Substitutions in a minibinder designed against cytidine deaminase

The target was cytidine deaminase, with this sequence: MERLVGIAKAASERAYAPYSRFPVGVALLTREGKVYEGANVENASYSLTICAERVAMGSAVGEGSRDFALLVLYTPTPHPTLPCGACRQFMAEFSPELEILVVYEGGRFETNLGSLFPQPFELDEELSRPSDREET

The starting design was a minibinder of 63 residues: RPRPAPVPEDPEDLEIAIEYYLGQARAGRADEQVYVYLVHWTRGAGDRENQRWAQRALREYRQ

Structure prediction before any mutation:
């Protein structure tokens, strides 16, 4: 646990966050035991900003991982920060019940994506495919 | 159905993964797949004490 927190903290020090001044670092443990990291990459055009969670998980997915055990989210702030809605949606695509450790200067607590984001957006296969879906 | 996983090639990843999953198992939050991972990973790390613990825990889980 502490090693993952250290990785997330170190990643936050590499964030590009000149607009929000709000660096975020992430350490992501895959179910198969690999570790990825990420930090937010802001852009003057907000739609181009990539959150730390998406940097880390995008890297893992790009290397073939689809199952995740724990995401550690670190902010060097006195109050905790939770993933934003866009990042919750992104992560729920792969691990809707992902365990999350939120770490900040004031402390830490455990949560999970299922409690933060109980109804992620999903495409209805019957509406998005030409073939019928085996729906129950 | 639990499947064996390759031992992580990075020694630091292996230590992190073992530490995390041991914590889950000792807290009663592990499933059979986690115990299978622990048996394989502790063997790959040469962690004899935790390997013996993981093998016993897997056996007891399956009872």
């Amino acid at each position: 646990m502490e090693r993952l927190v250290g990785i997330a903290k170190a990643a936050s020090e590499r964030a590009y966050a000149p607009y929000s001044r709000f660096p975020v670092g992430v350490a992501l443990l895959t179910r198969e035991g690999k570790v990825y990291e990420g930090a937010n990459v802001e852009n003057a055009s907000y739609s181009l900003t990539i959150c730390a969670e998406r940097v880390a998980m995008g890297s893992a997915v790009g290397e073939g991982s689809r199952d995740f055990a724990l995401l550690v989210l670190y902010t060097p702030t006195p109050h905790p920060t939770l993933p934003c809605g866009a990042c919750r949606q992104f992560m729920a695509e792969f691990s809707p019940e992902l365990e999350i450790l939120v770490v900040y200067e004031g402390g830490r607590f455990e949560t999970n994506l299922g409690s933060l984001f109980p109804q992620p957006f999903e495409l209805d296969e019957e509406l998005s495919r030409p073939s019928d879906r085996e729906e129950t | 159905r639990p499947r064996p996983a390759p031992v992580p090639e990075d020694p630091e990843d292996l230590e992190i993964a073992i530490e995390y999953y041991l914590g889950q198992a000792r807290a009663g939050r592990a499933d059979e797949q986690v115990y299978v991972y622990l048996v394989h990973w502790t063997r790959g790390a040469g962690d004899r004490e935790n390997q013996r613990w993981a093998q016993r825990a897997l056996r007891e889980y399956r009872q």

Every structure here was computed rather than measured, so each effect on binding is a prediction too.

The first mutant combined Tyr21Glu and Tyr37Phe. Tyr21, in the binder's first helix, had hydrogen-bonded to the backbone of Arg31 in a target loop, while Tyr37, in the second helix, had rested against that same arginine. The pair was predicted to be strongly affinity-lowering. No reliable bound structure emerged, so I could only infer a reason. Trading an aromatic ring for a charged carboxylate was the more drastic change, but the two effects could not be separated. The starting design remained the current lead.

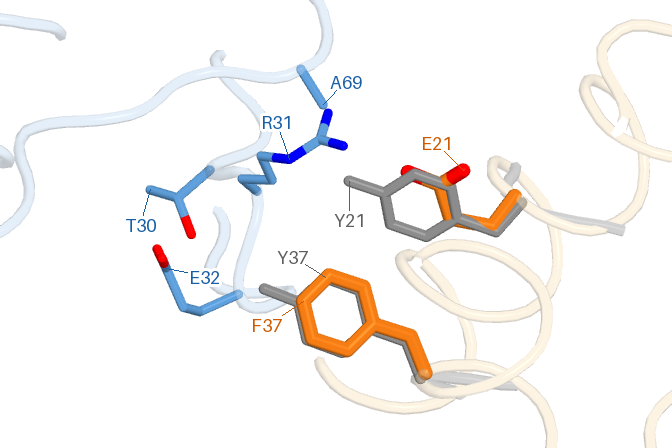
Tyr21Glu and Tyr37Phe are shown near target Thr30, Arg31, Glu32 and Ala69, with old side chains in gray, new ones in orange and target residues in blue. Each close-up shows one of several predicted models, with close polar atoms joined by dashes; the text counts only contacts that most of the models share.

Next came a single substitution in the first helix, Glu15Tyr. The glutamate had lain against Arg3, on a target helix, and formed a salt bridge with it. In this model, Glu15Tyr appeared to leave the binder worse at binding the target. The tyrosine's contacts were uncertain, though a bulky, rigid ring may have fitted poorly beside the arginine. The substitution was dropped.

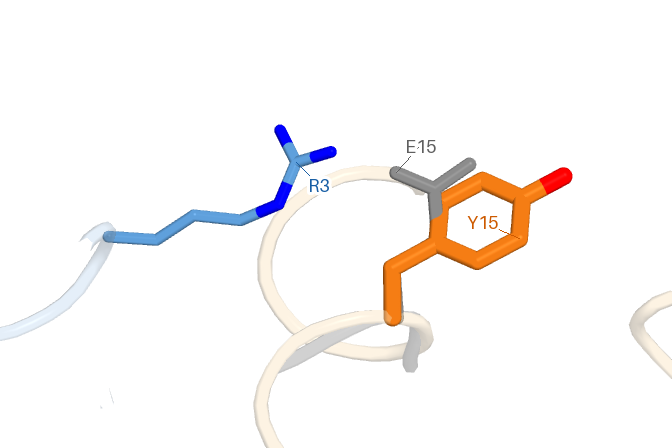
Glu15Tyr is shown beside target Arg3.

The third mutant paired Pro8Gln, in the binder's opening loop, with Ala17Asp, in the first helix. Both original residues had sat against target Gly33. This variant showed greatly reduced predicted binding, and it was set aside without a dependable picture of the complex. Glycine has no side chain and lets a partner come very close, so an aspartate there may have lacked both room and water. Losing the proline could also have loosened the loop.

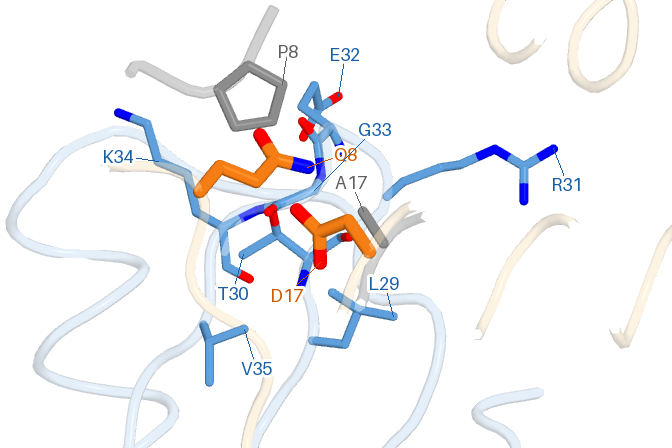
Ala17Asp and Pro8Gln are shown with the target stretch from Leu29 to Val35.

Ile16Glu and Asp31Lys were then tried together. Ile16, in the first helix, had nestled among target Arg3, Leu4 and Val35, and Asp31, in the loop between the binder's helices, had made a salt bridge with target Arg31. Modeling suggested that, with these substitutions, the binder lost affinity for the target. It could not be placed with confidence, and either change might have been responsible, since one put a charge on a largely hydrophobic patch and the other turned an attraction into a likely repulsion. Neither was kept.

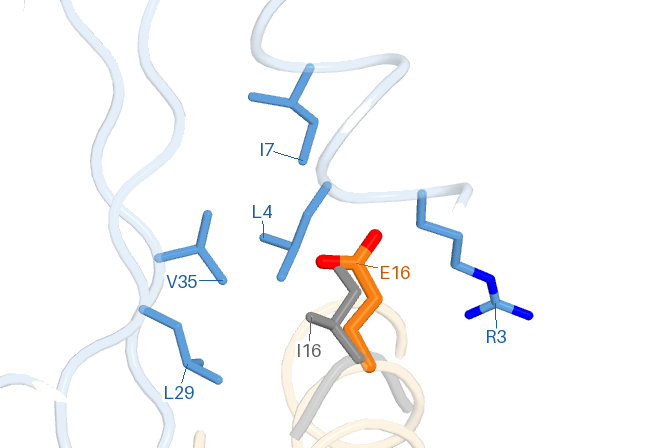
Ile16Glu is shown among target Arg3, Leu4, Ile7, Leu29 and Val35.

The fifth mutant joined Tyr21Glu to Trp41Tyr. Tyr21 had supplied the hydrogen bond to the backbone of target Arg31, and Trp41, in the second helix, had covered target Glu32 and Gly33. The prediction classed this variant as strongly affinity-lowering, and the current lead stood. There were no trustworthy new contacts to inspect. Both mutants carrying Glu21 had now fared badly, which cast suspicion on it, although a smaller ring at position 41 might also have covered less of the target.

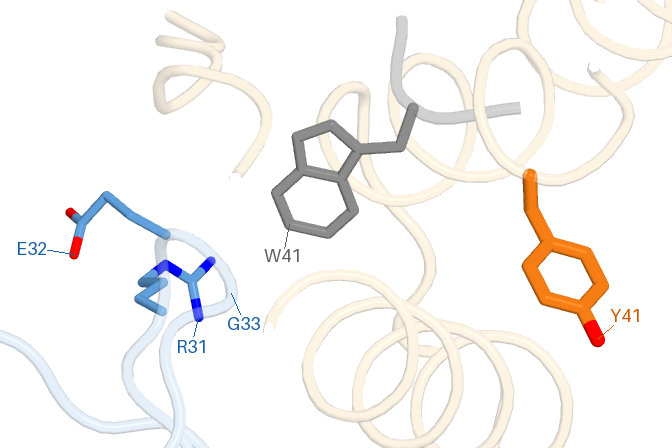
Trp41Tyr is shown with target Arg31, Glu32 and Gly33.

Ala17Thr was tested alone, changing the residue whose methyl group had touched target Gly33. In this model, the substitution appeared to leave the binder far worse at binding the target, and it was discarded. The bound arrangement was unclear, but this time the loss belonged to one position. Threonine branches right next to the backbone, and my reading was that even this modest extra bulk kept the helix from approaching the target strand.

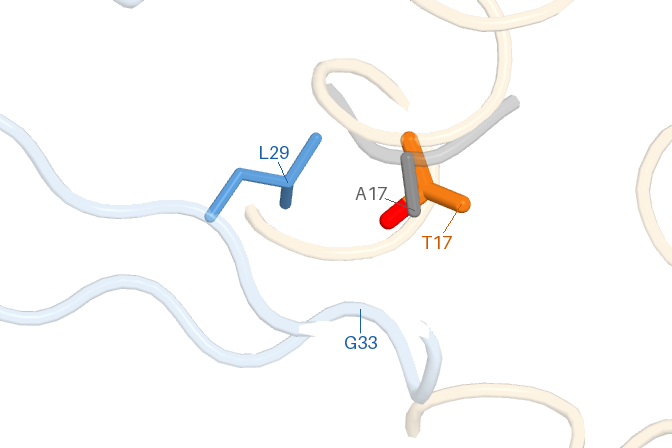
Ala17Thr is shown with target Leu29 and Gly33.

The seventh mutant carried Asp13Gln and Trp41Phe. Asp13, early in the first helix, had leaned on target Val35, and Trp41 had lain across target Glu32 and Gly33. The variant showed reduced binding in the prediction and was not taken forward. With no convincing complex to examine, two explanations stayed open: the longer glutamine may have fitted less neatly against the strand, or phenylalanine may have been too small to stand in for tryptophan.

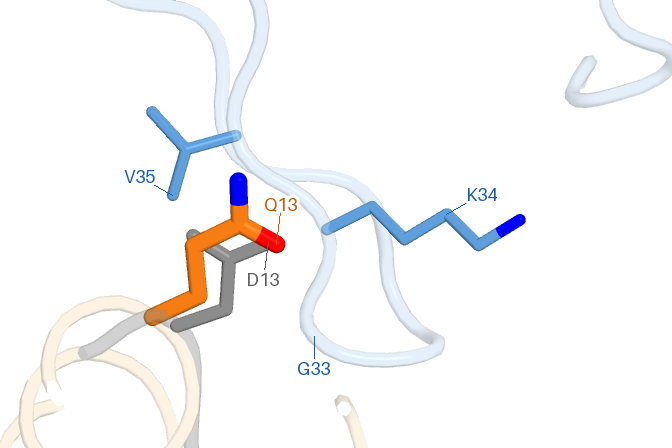
Asp13Gln is shown alongside target Gly33, Lys34 and Val35.

Ile16Trp and Tyr37Arg followed. The isoleucine had contacted target Arg3, Leu4 and Val35, and the tyrosine had contacted target Arg31. Modeling suggested that the binder lost a great deal of affinity, so the starting design was still the current lead. The model did not settle on a binding position. Tryptophan is hydrophobic but much larger than isoleucine and may have overfilled the site, although this pair did not isolate its effect.

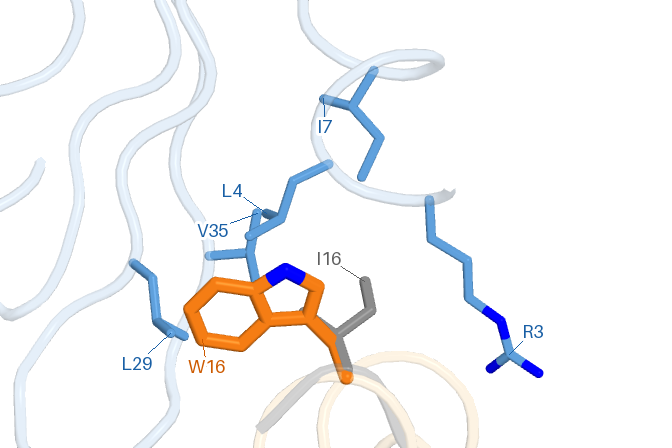
Ile16Trp is shown with target Arg3, Leu4, Ile7, Leu29 and Val35.

The ninth mutant combined Ala17Ser with Asp31Gln, altering the alanine that faced target Gly33 and the aspartate that paired with target Arg31. It was computed to be strongly affinity-lowering and was rejected. Its interface could not be read reliably. Serine adds only a hydroxyl to alanine, but burying that group in a tight space could have been costly, and removing the aspartate's charge may have contributed.

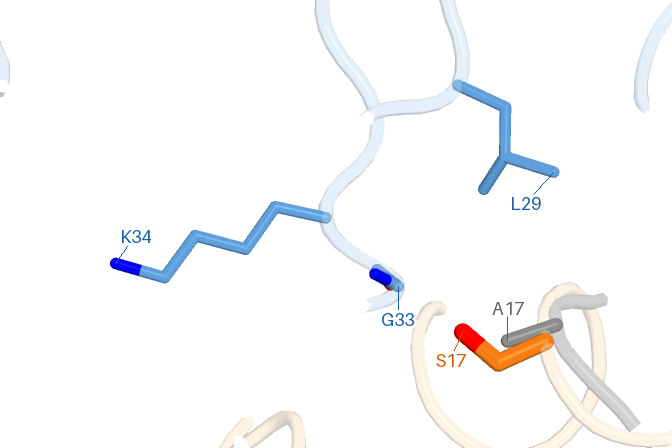
Ala17Ser is shown near target Leu29, Gly33 and Lys34.

Glu15Asp shortened the side chain that had touched target Arg3 and formed a salt bridge with it. In this model, the binder appeared to be about as good at binding the target as before. Aspartate kept both the contact and the salt bridge, probably because the flexible arginine could adjust to a shorter partner. With no clear gain, the current lead stayed as it was.

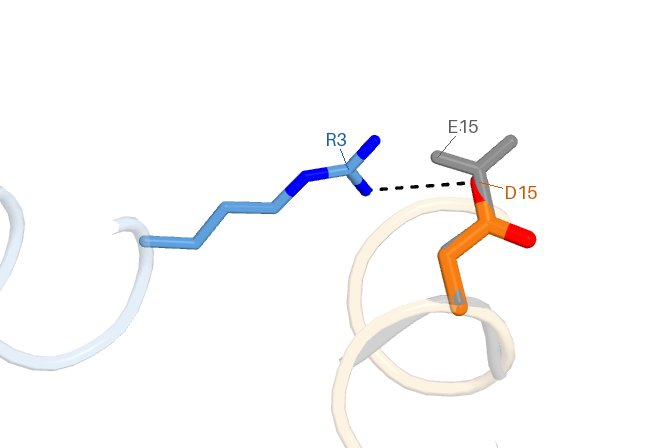
Glu15Asp is shown next to target Arg3.

The eleventh mutant combined Glu15Ser and Tyr37Arg, replacing the glutamate paired with target Arg3 and the tyrosine resting on target Arg31. This variant showed improved predicted binding. Ser15 hydrogen-bonded to target Arg3, while Arg37 only grazed target Arg31. Elsewhere, binder Tyr20 gained a contact with target Ala69, and binder Asp31 lost its salt bridge. A small polar residue may have suited position 15 even without a charge, but I could not credit either substitution alone. The result also made Trp16 the likelier culprit in the earlier mutant containing Arg37. Both substitutions were carried forward in what became the current lead.

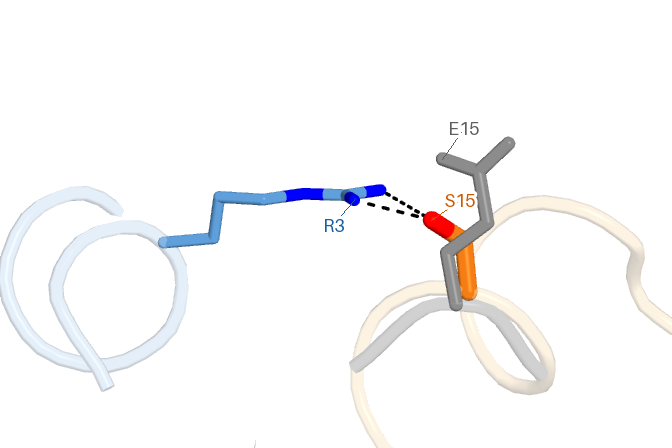
Glu15Ser is shown with target Arg3.

On that background came Glu19Leu and Trp41His. Glu19, in the first helix, had hydrogen-bonded to the backbone of target Met1, and Trp41 had still covered target Glu32 and Gly33. Modeling suggested a large loss of affinity, and neither substitution was retained. The complex was too uncertain to assign contacts. A leucine side chain cannot form that hydrogen bond, and histidine is smaller and more polar than tryptophan, so both could have played a part.

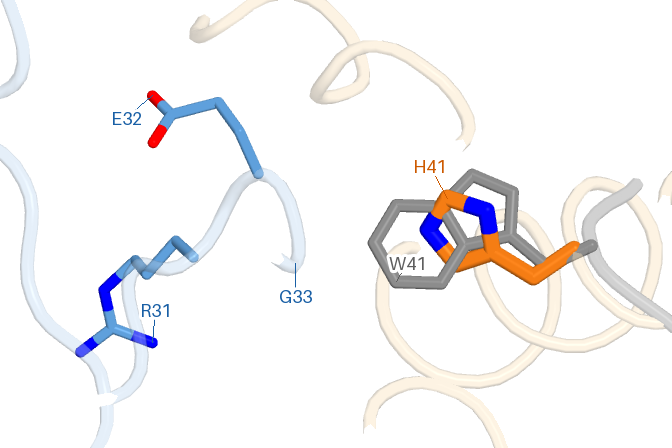
Trp41His is shown beside target Arg31, Glu32 and Gly33.

Tyr21Phe removed just the hydroxyl from the tyrosine that had hydrogen-bonded to the backbone of target Arg31. The variant was predicted to be affinity-enhancing. The hydrogen bond was gone, and the ring now lay against target Leu29, Arg31 and Ala69, while binder Tyr20 gave up its contact with Ala69. I inferred that nonpolar packing was worth more here than the hydrogen bond, which would also fit the poor showing of the Glu21 mutants. Phe21 joined Ser15 and Arg37 in the current lead.

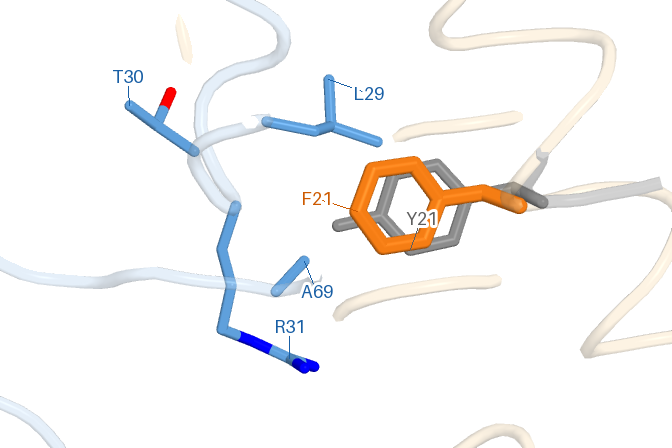
Tyr21Phe is shown among target Leu29, Thr30, Arg31 and Ala69.

The fourteenth mutant carried Ala5Gly and Ile16Lys. Ala5, in the opening loop, had touched target Glu32, and Ile16 had occupied the patch formed by target Arg3, Leu4 and Val35. In this model, the pair appeared to leave the binder far worse at binding, and it was dropped. No credible bound arrangement was obtained. Lysine would have brought a positive charge to hydrophobic side chains and a nearby arginine, while glycine may have made the loop more mobile.

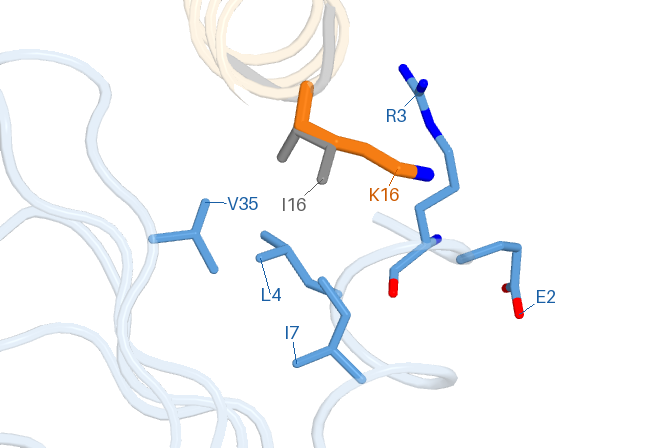
Ile16Lys is shown with target Glu2, Arg3, Leu4, Ile7 and Val35.

Arg37Asn and Gly44Ala both lay in the second helix. In the current lead, Arg37 had pressed against target Arg31 and hydrogen-bonded to its backbone, bringing like charges close together. Gly44 had made no consistent contact with the target. This variant showed greatly improved predicted binding. Asn37 kept the backbone hydrogen bond without the positive charge, and Ala44 likewise had no lasting target contact. Relief of repulsion was one plausible reason, and a steadier helix was another, since alanine favors helices more than glycine does. Their shares were not separated, and both entered the current lead.

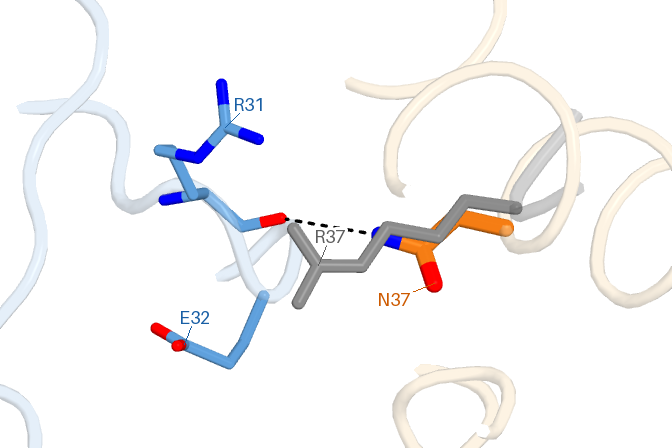
Arg37Asn is shown near target Arg31 and Glu32.

Ala17Tyr put an aromatic ring in place of the methyl group that had met target Gly33. Modeling suggested that, upon this substitution, the binder lost much of its affinity, so the alanine stayed. The new contacts could not be established, but crowding was the likely explanation, in keeping with the result for threonine.

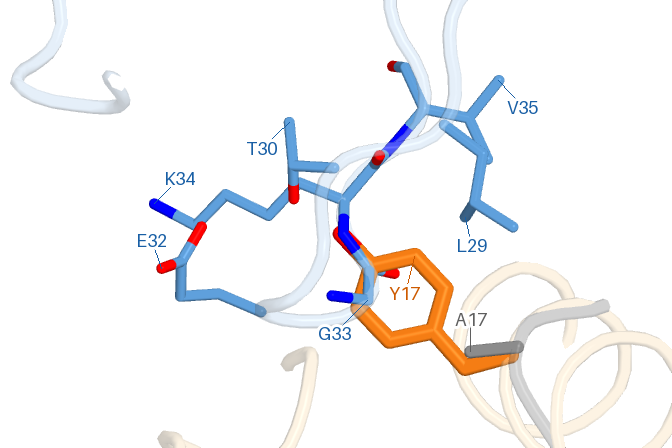
Ala17Tyr is shown with target Leu29, Thr30, Glu32, Gly33, Lys34 and Val35.

The best design overall was therefore the fifteenth mutant, which differed from the start by Glu15Ser, Tyr21Phe, Tyr37Asn and Gly44Ala. It was predicted to bind far better than the starting design, and its interface was modeled with confidence. Its sequence was: RPRPAPVPEDPEDLSIAIEYFLGQARAGRADEQVYVNLVHWTRAAGDRENQRWAQRALREYRQ

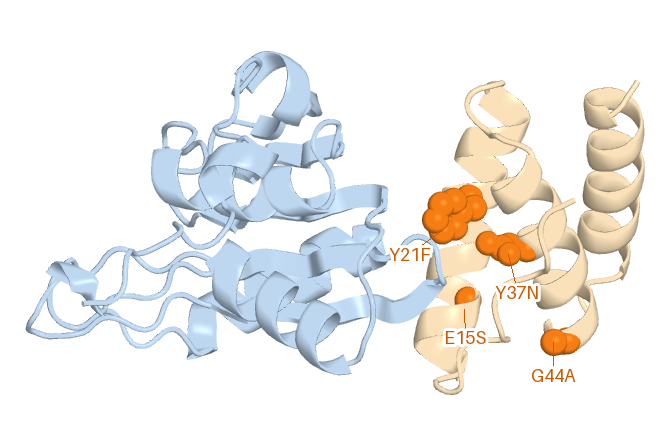
The whole final complex is shown with the target in pale blue, the binder in pale orange and the side chains that differ from the start as orange spheres.

So what did this target want from a binder? The predictions favored a closely fitted, largely nonpolar face on the first helix. Binder Ala17 sat against target Gly33, and Ile16 met target Arg3, Leu4 and Val35. Binder Tyr20, which was never varied, lay on target Met1, Leu29 and Leu70, and Phe21 offered a plain aromatic ring to target Leu29, Arg31 and Ala69. From the second helix, the broad ring of Trp41 covered target Glu32 and Gly33, which binder Ala5 and Pro8, respectively, also touched.

Around that face, the predictions favored neutral polar or acidic partners for the target's arginines. In the final model, target Arg3 hydrogen-bonded with binder Ser15 and formed salt bridges with Glu12 and Glu19. Target Arg31 had a backbone hydrogen bond to binder Asn37 and, once again, a salt bridge with binder Asp31. Binder Asp13 hydrogen-bonded to the backbone of target Val35, and a helix-favoring alanine at position 44 may have helped indirectly.

The clearest thing to avoid, in these predictions, was anything larger than alanine at binder position 17, and a bulky ring at 15 was also disfavored. Charged or oversized residues at 16, an acid at 21, smaller rings at 41 and a positive charge rather than a neutral amide at 37 all looked less suitable as well, although each of those lessons rested on mutants carrying a second substitution.